An arginine on one of the target's helices marks the middle of this site, with a strand bearing two phenylalanines and an acidic loop nearby. The target is a PIG-L domain-containing protein from Bacteroidota, possibly a single domain of it, and the binder is a 63-residue helical minibinder. All structures, and the effect of every sequence change, are inferred by computation rather than measured.

Target sequence: MSKILVVAPHPDDEVLGVGGTIKKKVNLGHEVYVAIVTNATKSDPVRYTEEKLINVRNEARKACGLLGVKEVFFEDFPAPALDQYPGHLMAQALSKIISETKAEVLFIPFRGDIHNDHKAVFDACMVAARPVGSYSVKKIYAYETMSETEWAYPFAGESFIPNKYESLSQDEFKAKLDAMSCYRSQIKSYPNPRSNEALEALSKYRGSTVSVDRAEAFMVIREID

Starting binder: SIAERLRNLTPEERREYMAQLTQEYVKSGEYDERMASIFDIYNKYRRGELSLEEAIEKIKRLE

Each design is compared with the parent sequence, the best binder so far.

The first design combines R15Q and R47Q. Binder Arg15, on helix 2, forms a salt bridge with target Glu71; Arg47, on helix 3, forms one with target Asp76 and hydrogen-bonds to the Phe74 backbone. Looking at this pair, the predicted binding verdict is unfavorable. No reliable pose emerges. Losing two positive charges opposite acidic residues is a plausible cause, though their shares cannot be separated.

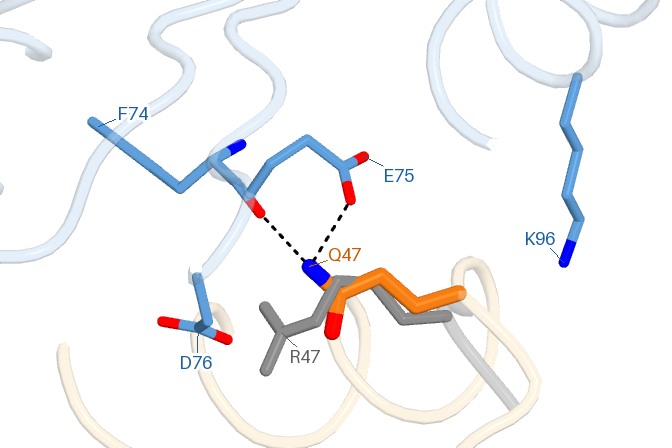
R47Q near target Phe74, Glu75 and Asp76, with the old side chain gray, the new one orange and target residues blue. The close-ups each come from a single predicted structure, whose polar contacts are dashed; the discussion ignores those that don't recur across predictions.

F39E replaces a helix 3 phenylalanine that rests against the central arginine, target Arg61. Relative to the parent sequence, it makes the modelled interaction weaker. The binder cannot be placed with confidence. Glutamate offers a complementary charge, but Arg61 may be better served by an aromatic face.

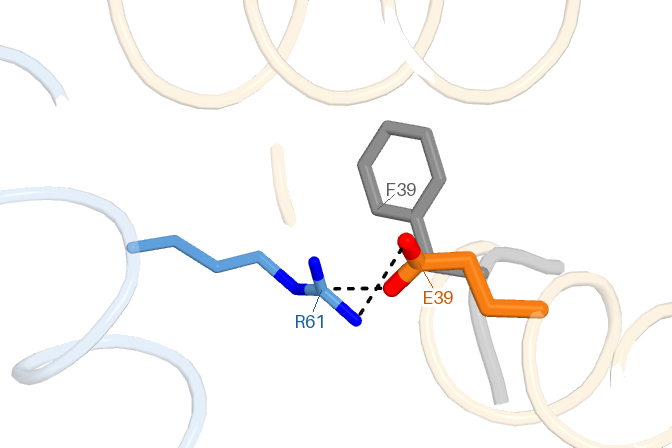
F39E beside target Arg61.

T22Y enlarges a helix 2 threonine that also touches target Arg61. This design is predicted to be affinity-enhancing and becomes the parent sequence. Tyr22 hydrogen-bonds to the backbone of target Arg61 and Gly65 and lies against Arg61, Lys70, Glu71 and Val72. Its ring probably fills space that threonine leaves open, carrying the hydroxyl within reach of the backbone.

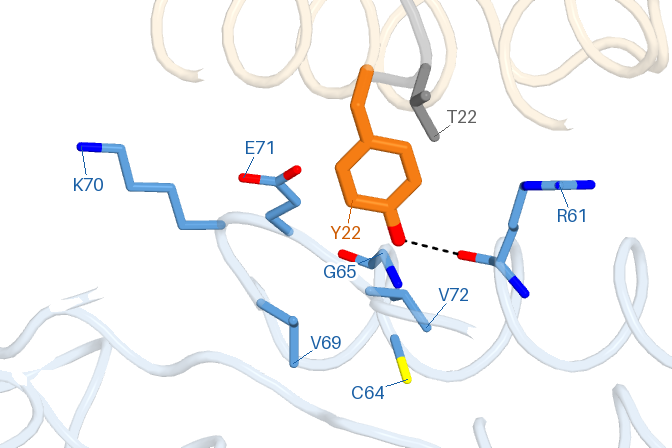
T22Y among target Arg61, Gly65, Lys70, Glu71 and Val72.

Next come Q23E and R46W. Binder Gln23 hydrogen-bonds to the backbone of target Val69 and Lys70, while Arg46 contacts target Phe73 and Glu100 and pairs with Glu75. With both edits included, the binder is expected to fall far below the parent sequence. Its placement is uncertain. Glutamate cannot donate hydrogen bonds as glutamine does, and tryptophan replaces charge with bulk; either could be responsible.

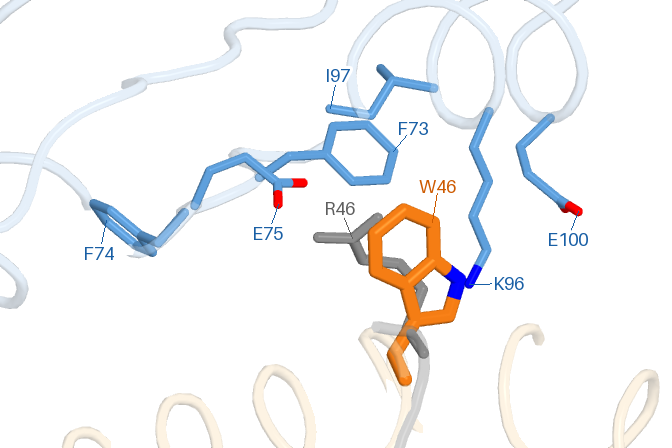
R46W near target Phe73, Glu75, Lys96 and Glu100.

A19R lengthens a helix 2 alanine that touches target Lys70. The predicted binding verdict is neutral, and the parent sequence stays. Arg19 gains a salt bridge to target Glu71 but sits near the positive Lys70, which loses its bridge to binder Glu16. These effects may cancel.

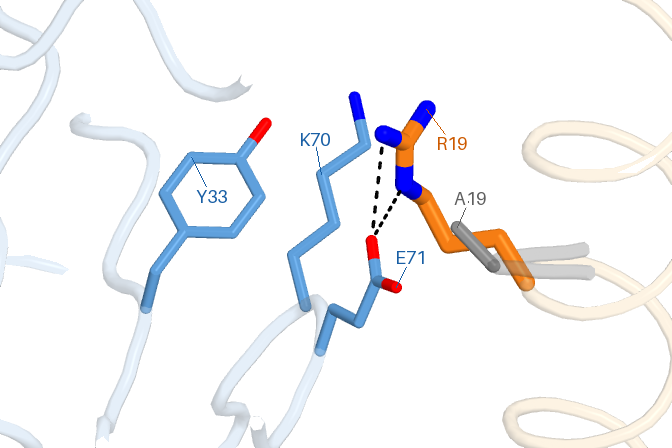
A19R with target Tyr33, Lys70 and Glu71.

E16T removes that same glutamate, the helix 2 partner of target Lys70. The modelled interaction is neither stronger nor weaker, so the edit is set aside. Thr16 makes no lasting contact, suggesting that the bridge contributes little.

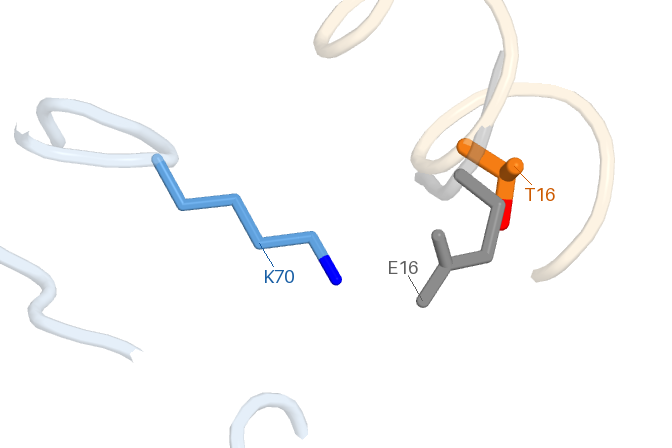
E16T beside target Lys70.

A19R returns, now with E49D. Binder Ala19 touches target Lys70, and the loop residue Glu49 lies near the like-charged target Asp76. The design is predicted to be affinity-enhancing, and both edits enter the parent sequence. Arg19 pairs with target Glu71 and also reaches Tyr33, while binder Tyr25, Glu30 and Tyr31 gain contacts with target Lys62. Since A19R alone is neutral, E49D or the combination seems to matter, but Asp49 still faces Asp76 and offers no obvious explanation.

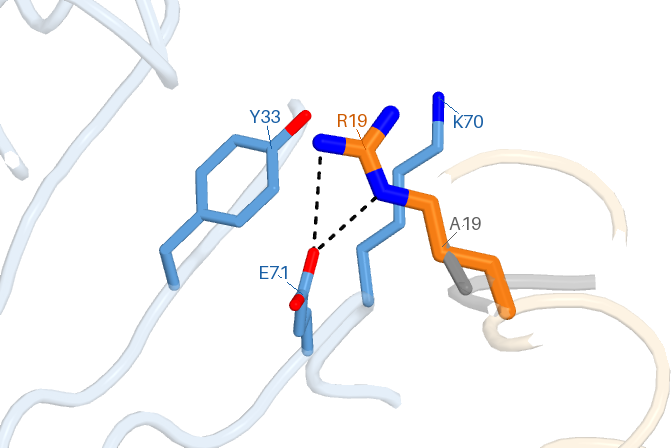
A19R with target Tyr33, Lys70 and Glu71.

F39D and K44S alter the binder phenylalanine lying on target Arg61 and a lysine that grazes target Asp76. As long as both are included, the binder is expected to underperform the parent sequence. Asp39 does form a salt bridge with Arg61, but Ser44 has no stable partner, and binder Tyr25 loses contacts with target Asn58 and Lys62. As with F39E, an acid seems a poor substitute for the ring, although K44S may contribute.

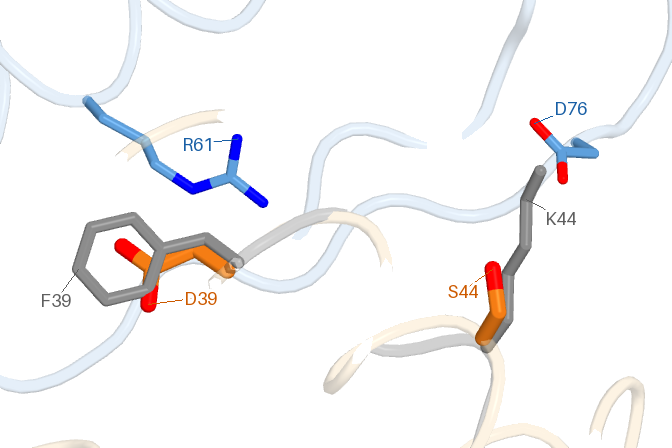
F39D and K44S with target Arg61 and Asp76.

Y42H changes a helix 3 tyrosine that only brushes target Glu71. The predicted verdict is neutral, and the edit is not kept. His42 has no persistent contact, consistent with a position at the margin of the interface.

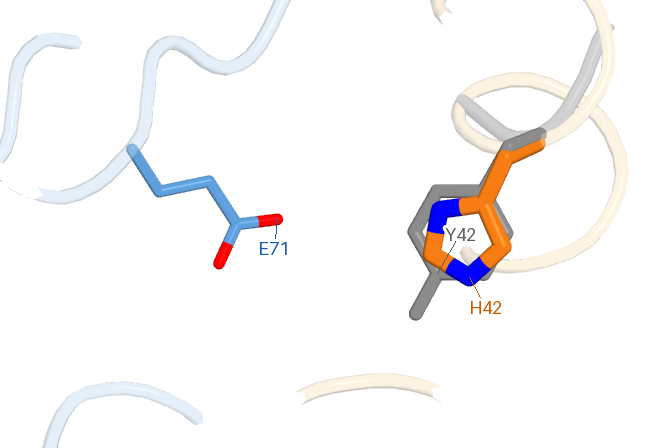
Y42H near target Glu71.

R19L and F39L put leucine in place of the binder arginine paired with target Glu71 and the phenylalanine against target Arg61. Together they make the modelled interaction much weaker. Leu19 still touches target Lys70 and Glu71 but forms no salt bridge, and Leu39 still touches Arg61. Greasy contact apparently cannot stand in for the charge, the aromatic ring, or both.

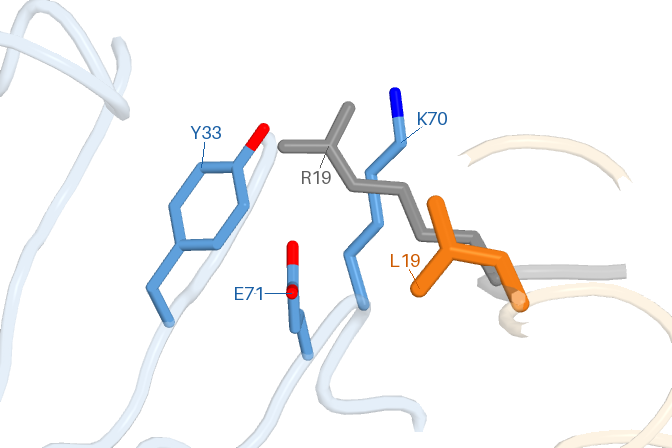
R19L with target Tyr33, Lys70 and Glu71.

The next design carries A36Q and R47H. Binder Ala36 sits against target Asn58, and Arg47 engages target Phe74, Glu75 and Asp76. It is predicted to be affinity-lowering. Gln36 adds a hydrogen bond to target Arg61, and His47 hydrogen-bonds to all three of the arginine's partners, but the Asp76 salt bridge disappears, as do binder Tyr25's contacts with target Asn58 and Lys62. The lost charge or the extra bulk at 36 may outweigh the new bonds.

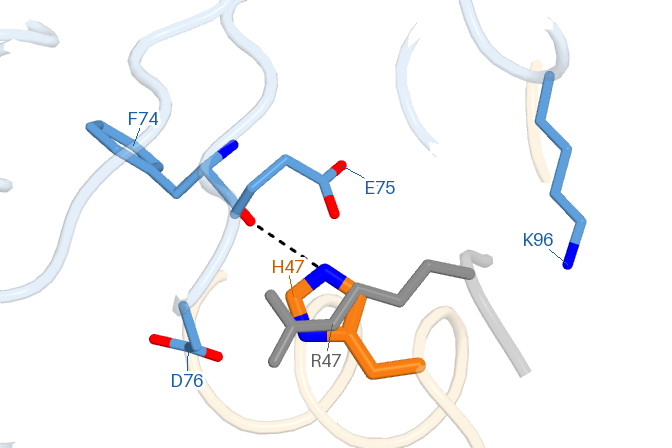
R47H with target Phe74, Glu75 and Asp76.

L21V shortens a helix 2 leucine with no regular target contact, and N43E replaces a helix 3 asparagine that touches target Phe74 and hydrogen-bonds to its backbone. With both included, the binder is expected to outbind the parent sequence by a wide margin, and it takes over that role. Val21 stays off the target, and Glu43 keeps the asparagine's contacts. Elsewhere, binder Gln23 bonds to the backbone of target Val69 and Lys70, and Arg15 settles against target Glu71. Better seating of helix 2 is possible, but the contacts neither explain so large a gain nor assign it to one edit.

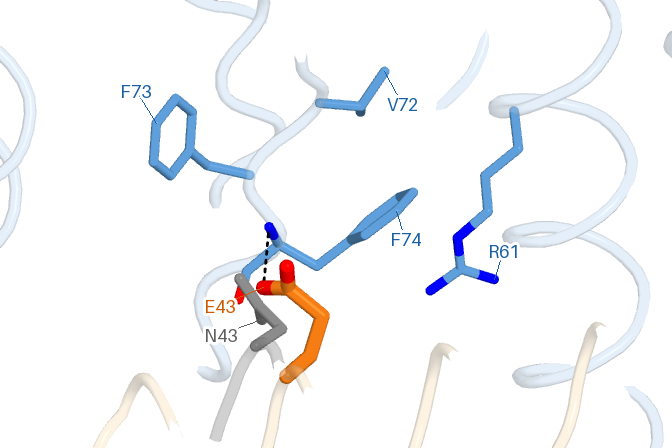
N43E with target Arg61, Val72, Phe73 and Phe74.

Y25T and Y31I replace two binder tyrosines. Tyr25 hydrogen-bonds to target Asn58 and leans on Lys62; Tyr31, in a loop, touches target Glu59, Lys62 and Arg184 and bonds to the Cys182 backbone. The predicted binding verdict is unfavorable. Thr25 loses steady contact, and Ile31 lies against target Asn58, Arg61 and Lys62 instead. The smaller side chains probably lack the reach to cover this end of the site.

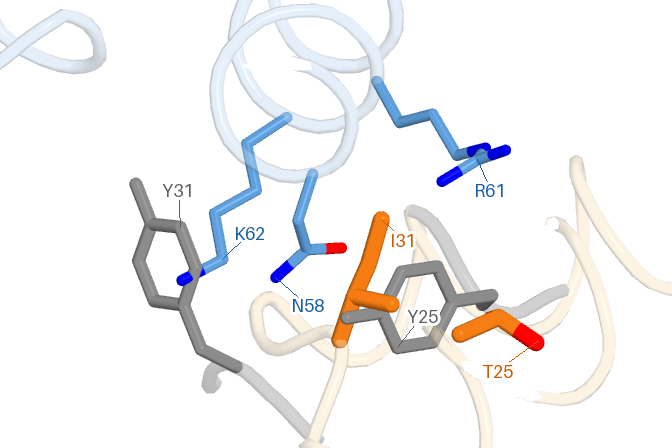
Y31I and Y25T with target Asn58, Arg61 and Lys62, the old binder laid onto the new pose.

R19K and D49E change the binder arginine bridging to target Glu71 and the aspartate near target Asp76. The modelled interaction is about as strong as before, and the parent sequence stands. Lys19 touches target Lys70 and Glu71 without the salt bridge, and Glu49 still neighbors Asp76. Preserving both charges may be enough here.

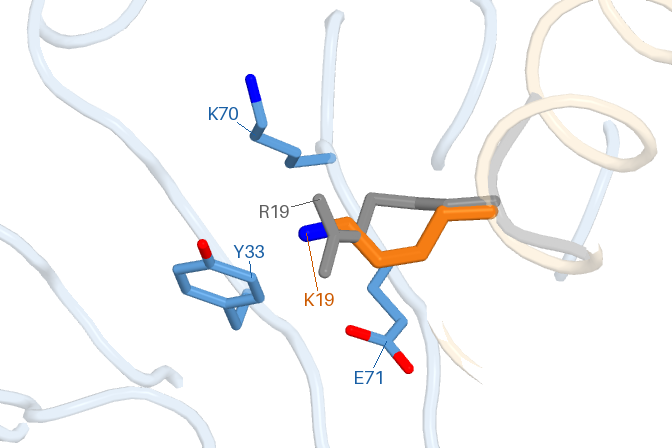
R19K with target Tyr33, Lys70 and Glu71.

A36L and R47F replace the binder alanine against target Asn58 and the arginine paired with target Asp76. This design is predicted to be strongly affinity-lowering. No dependable pose is found. Phenylalanine offers the acidic loop neither charge nor side-chain hydrogen bonds, and leucine may crowd Asn58.

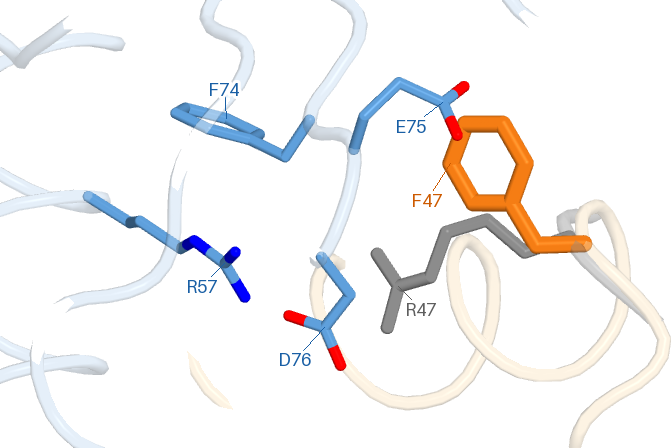
R47F with target Arg57, Phe74, Glu75 and Asp76, the variant laid onto the earlier design's pose.

E43Y swaps out the binder glutamate that touches target Phe74 and bonds to its backbone. With tyrosine here, the binder is expected to trail the parent sequence by far. Tyr43 contacts target Phe73 and Phe74 and hydrogen-bonds to Glu75, but the Phe74 backbone bond is gone, along with binder Gln23's bonds to target Val69 and Lys70. The ring is probably too bulky and shifts the binder.

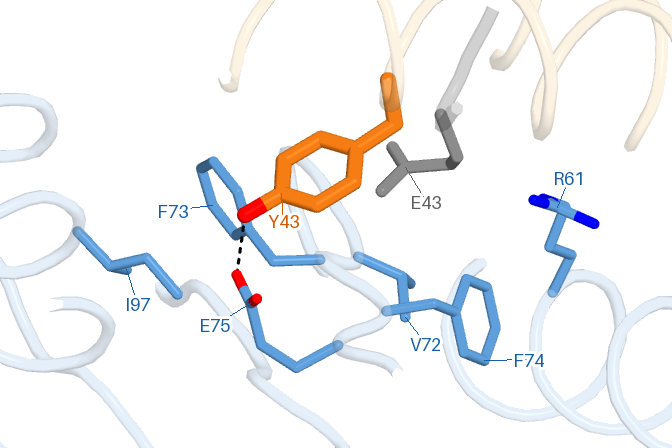
E43Y with target Phe73, Phe74 and Glu75.

R15K and D40E both preserve charge. Binder Arg15 engages target Glu71 and Glu100, and Asp40 pairs with target Arg57. The predicted verdict is neutral, leaving the parent sequence unchanged. Lys15 retains only contact with Glu100, while Glu40 keeps the Arg57 bridge. Binder Arg19 gains a salt bridge to target Glu100, which may compensate.

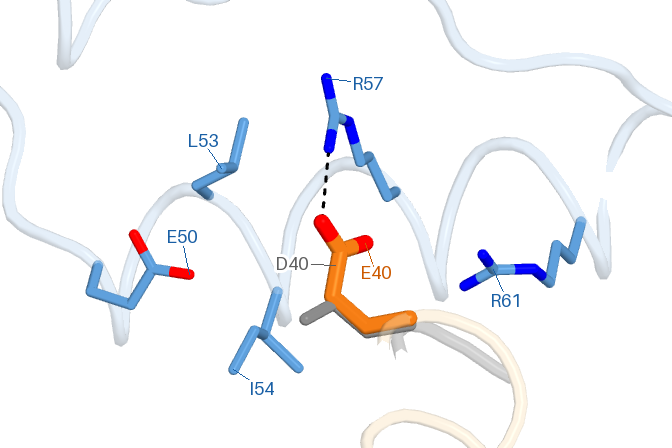
D40E with target Glu50, Arg57 and Arg61.

The best design overall carries A19R, L21V, T22Y, N43E and E49D. It is predicted to bind far better than the start, with a confidently modelled interface.

Final binder: SIAERLRNLTPEERREYMRQVYQEYVKSGEYDERMASIFDIYEKYRRGDLSLEEAIEKIKRLE

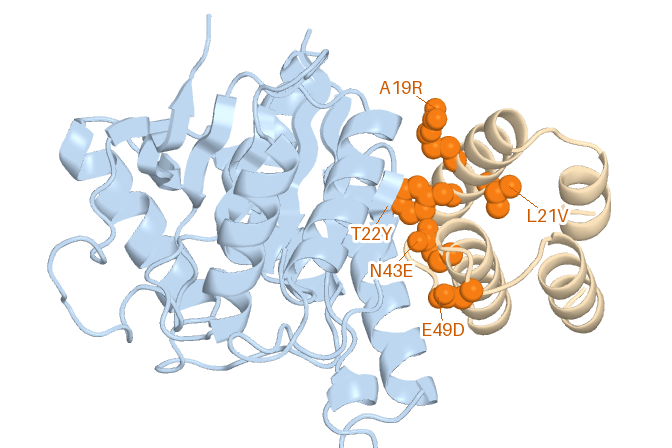
The final complex, target pale blue and binder pale orange, with side chains that differ from the start as orange spheres.

Against this target, the predictions favor aromatic residues around Arg61: binder Tyr22, whose hydroxyl can reach the target backbone, and Phe39. At binder position 43 they favor a slim polar side chain that bonds to the target Phe74 backbone, with glutamate, alongside Val21, faring best.

Evidence from paired edits also supports positive charges at binder positions 15 and 19 facing target Glu71 and Glu100, and arginines at 46 and 47 facing target Glu75 and Asp76. It likewise favors keeping binder Gln23 for backbone hydrogen bonds, a small Ala36, and Tyr25 and Tyr31 around target Asn58 and Lys62. Binder positions 16 and 42 appear tolerant. The predictions argue against an acid at 39, a bulky ring at 43, and exchanging the interface arginines for uncharged side chains.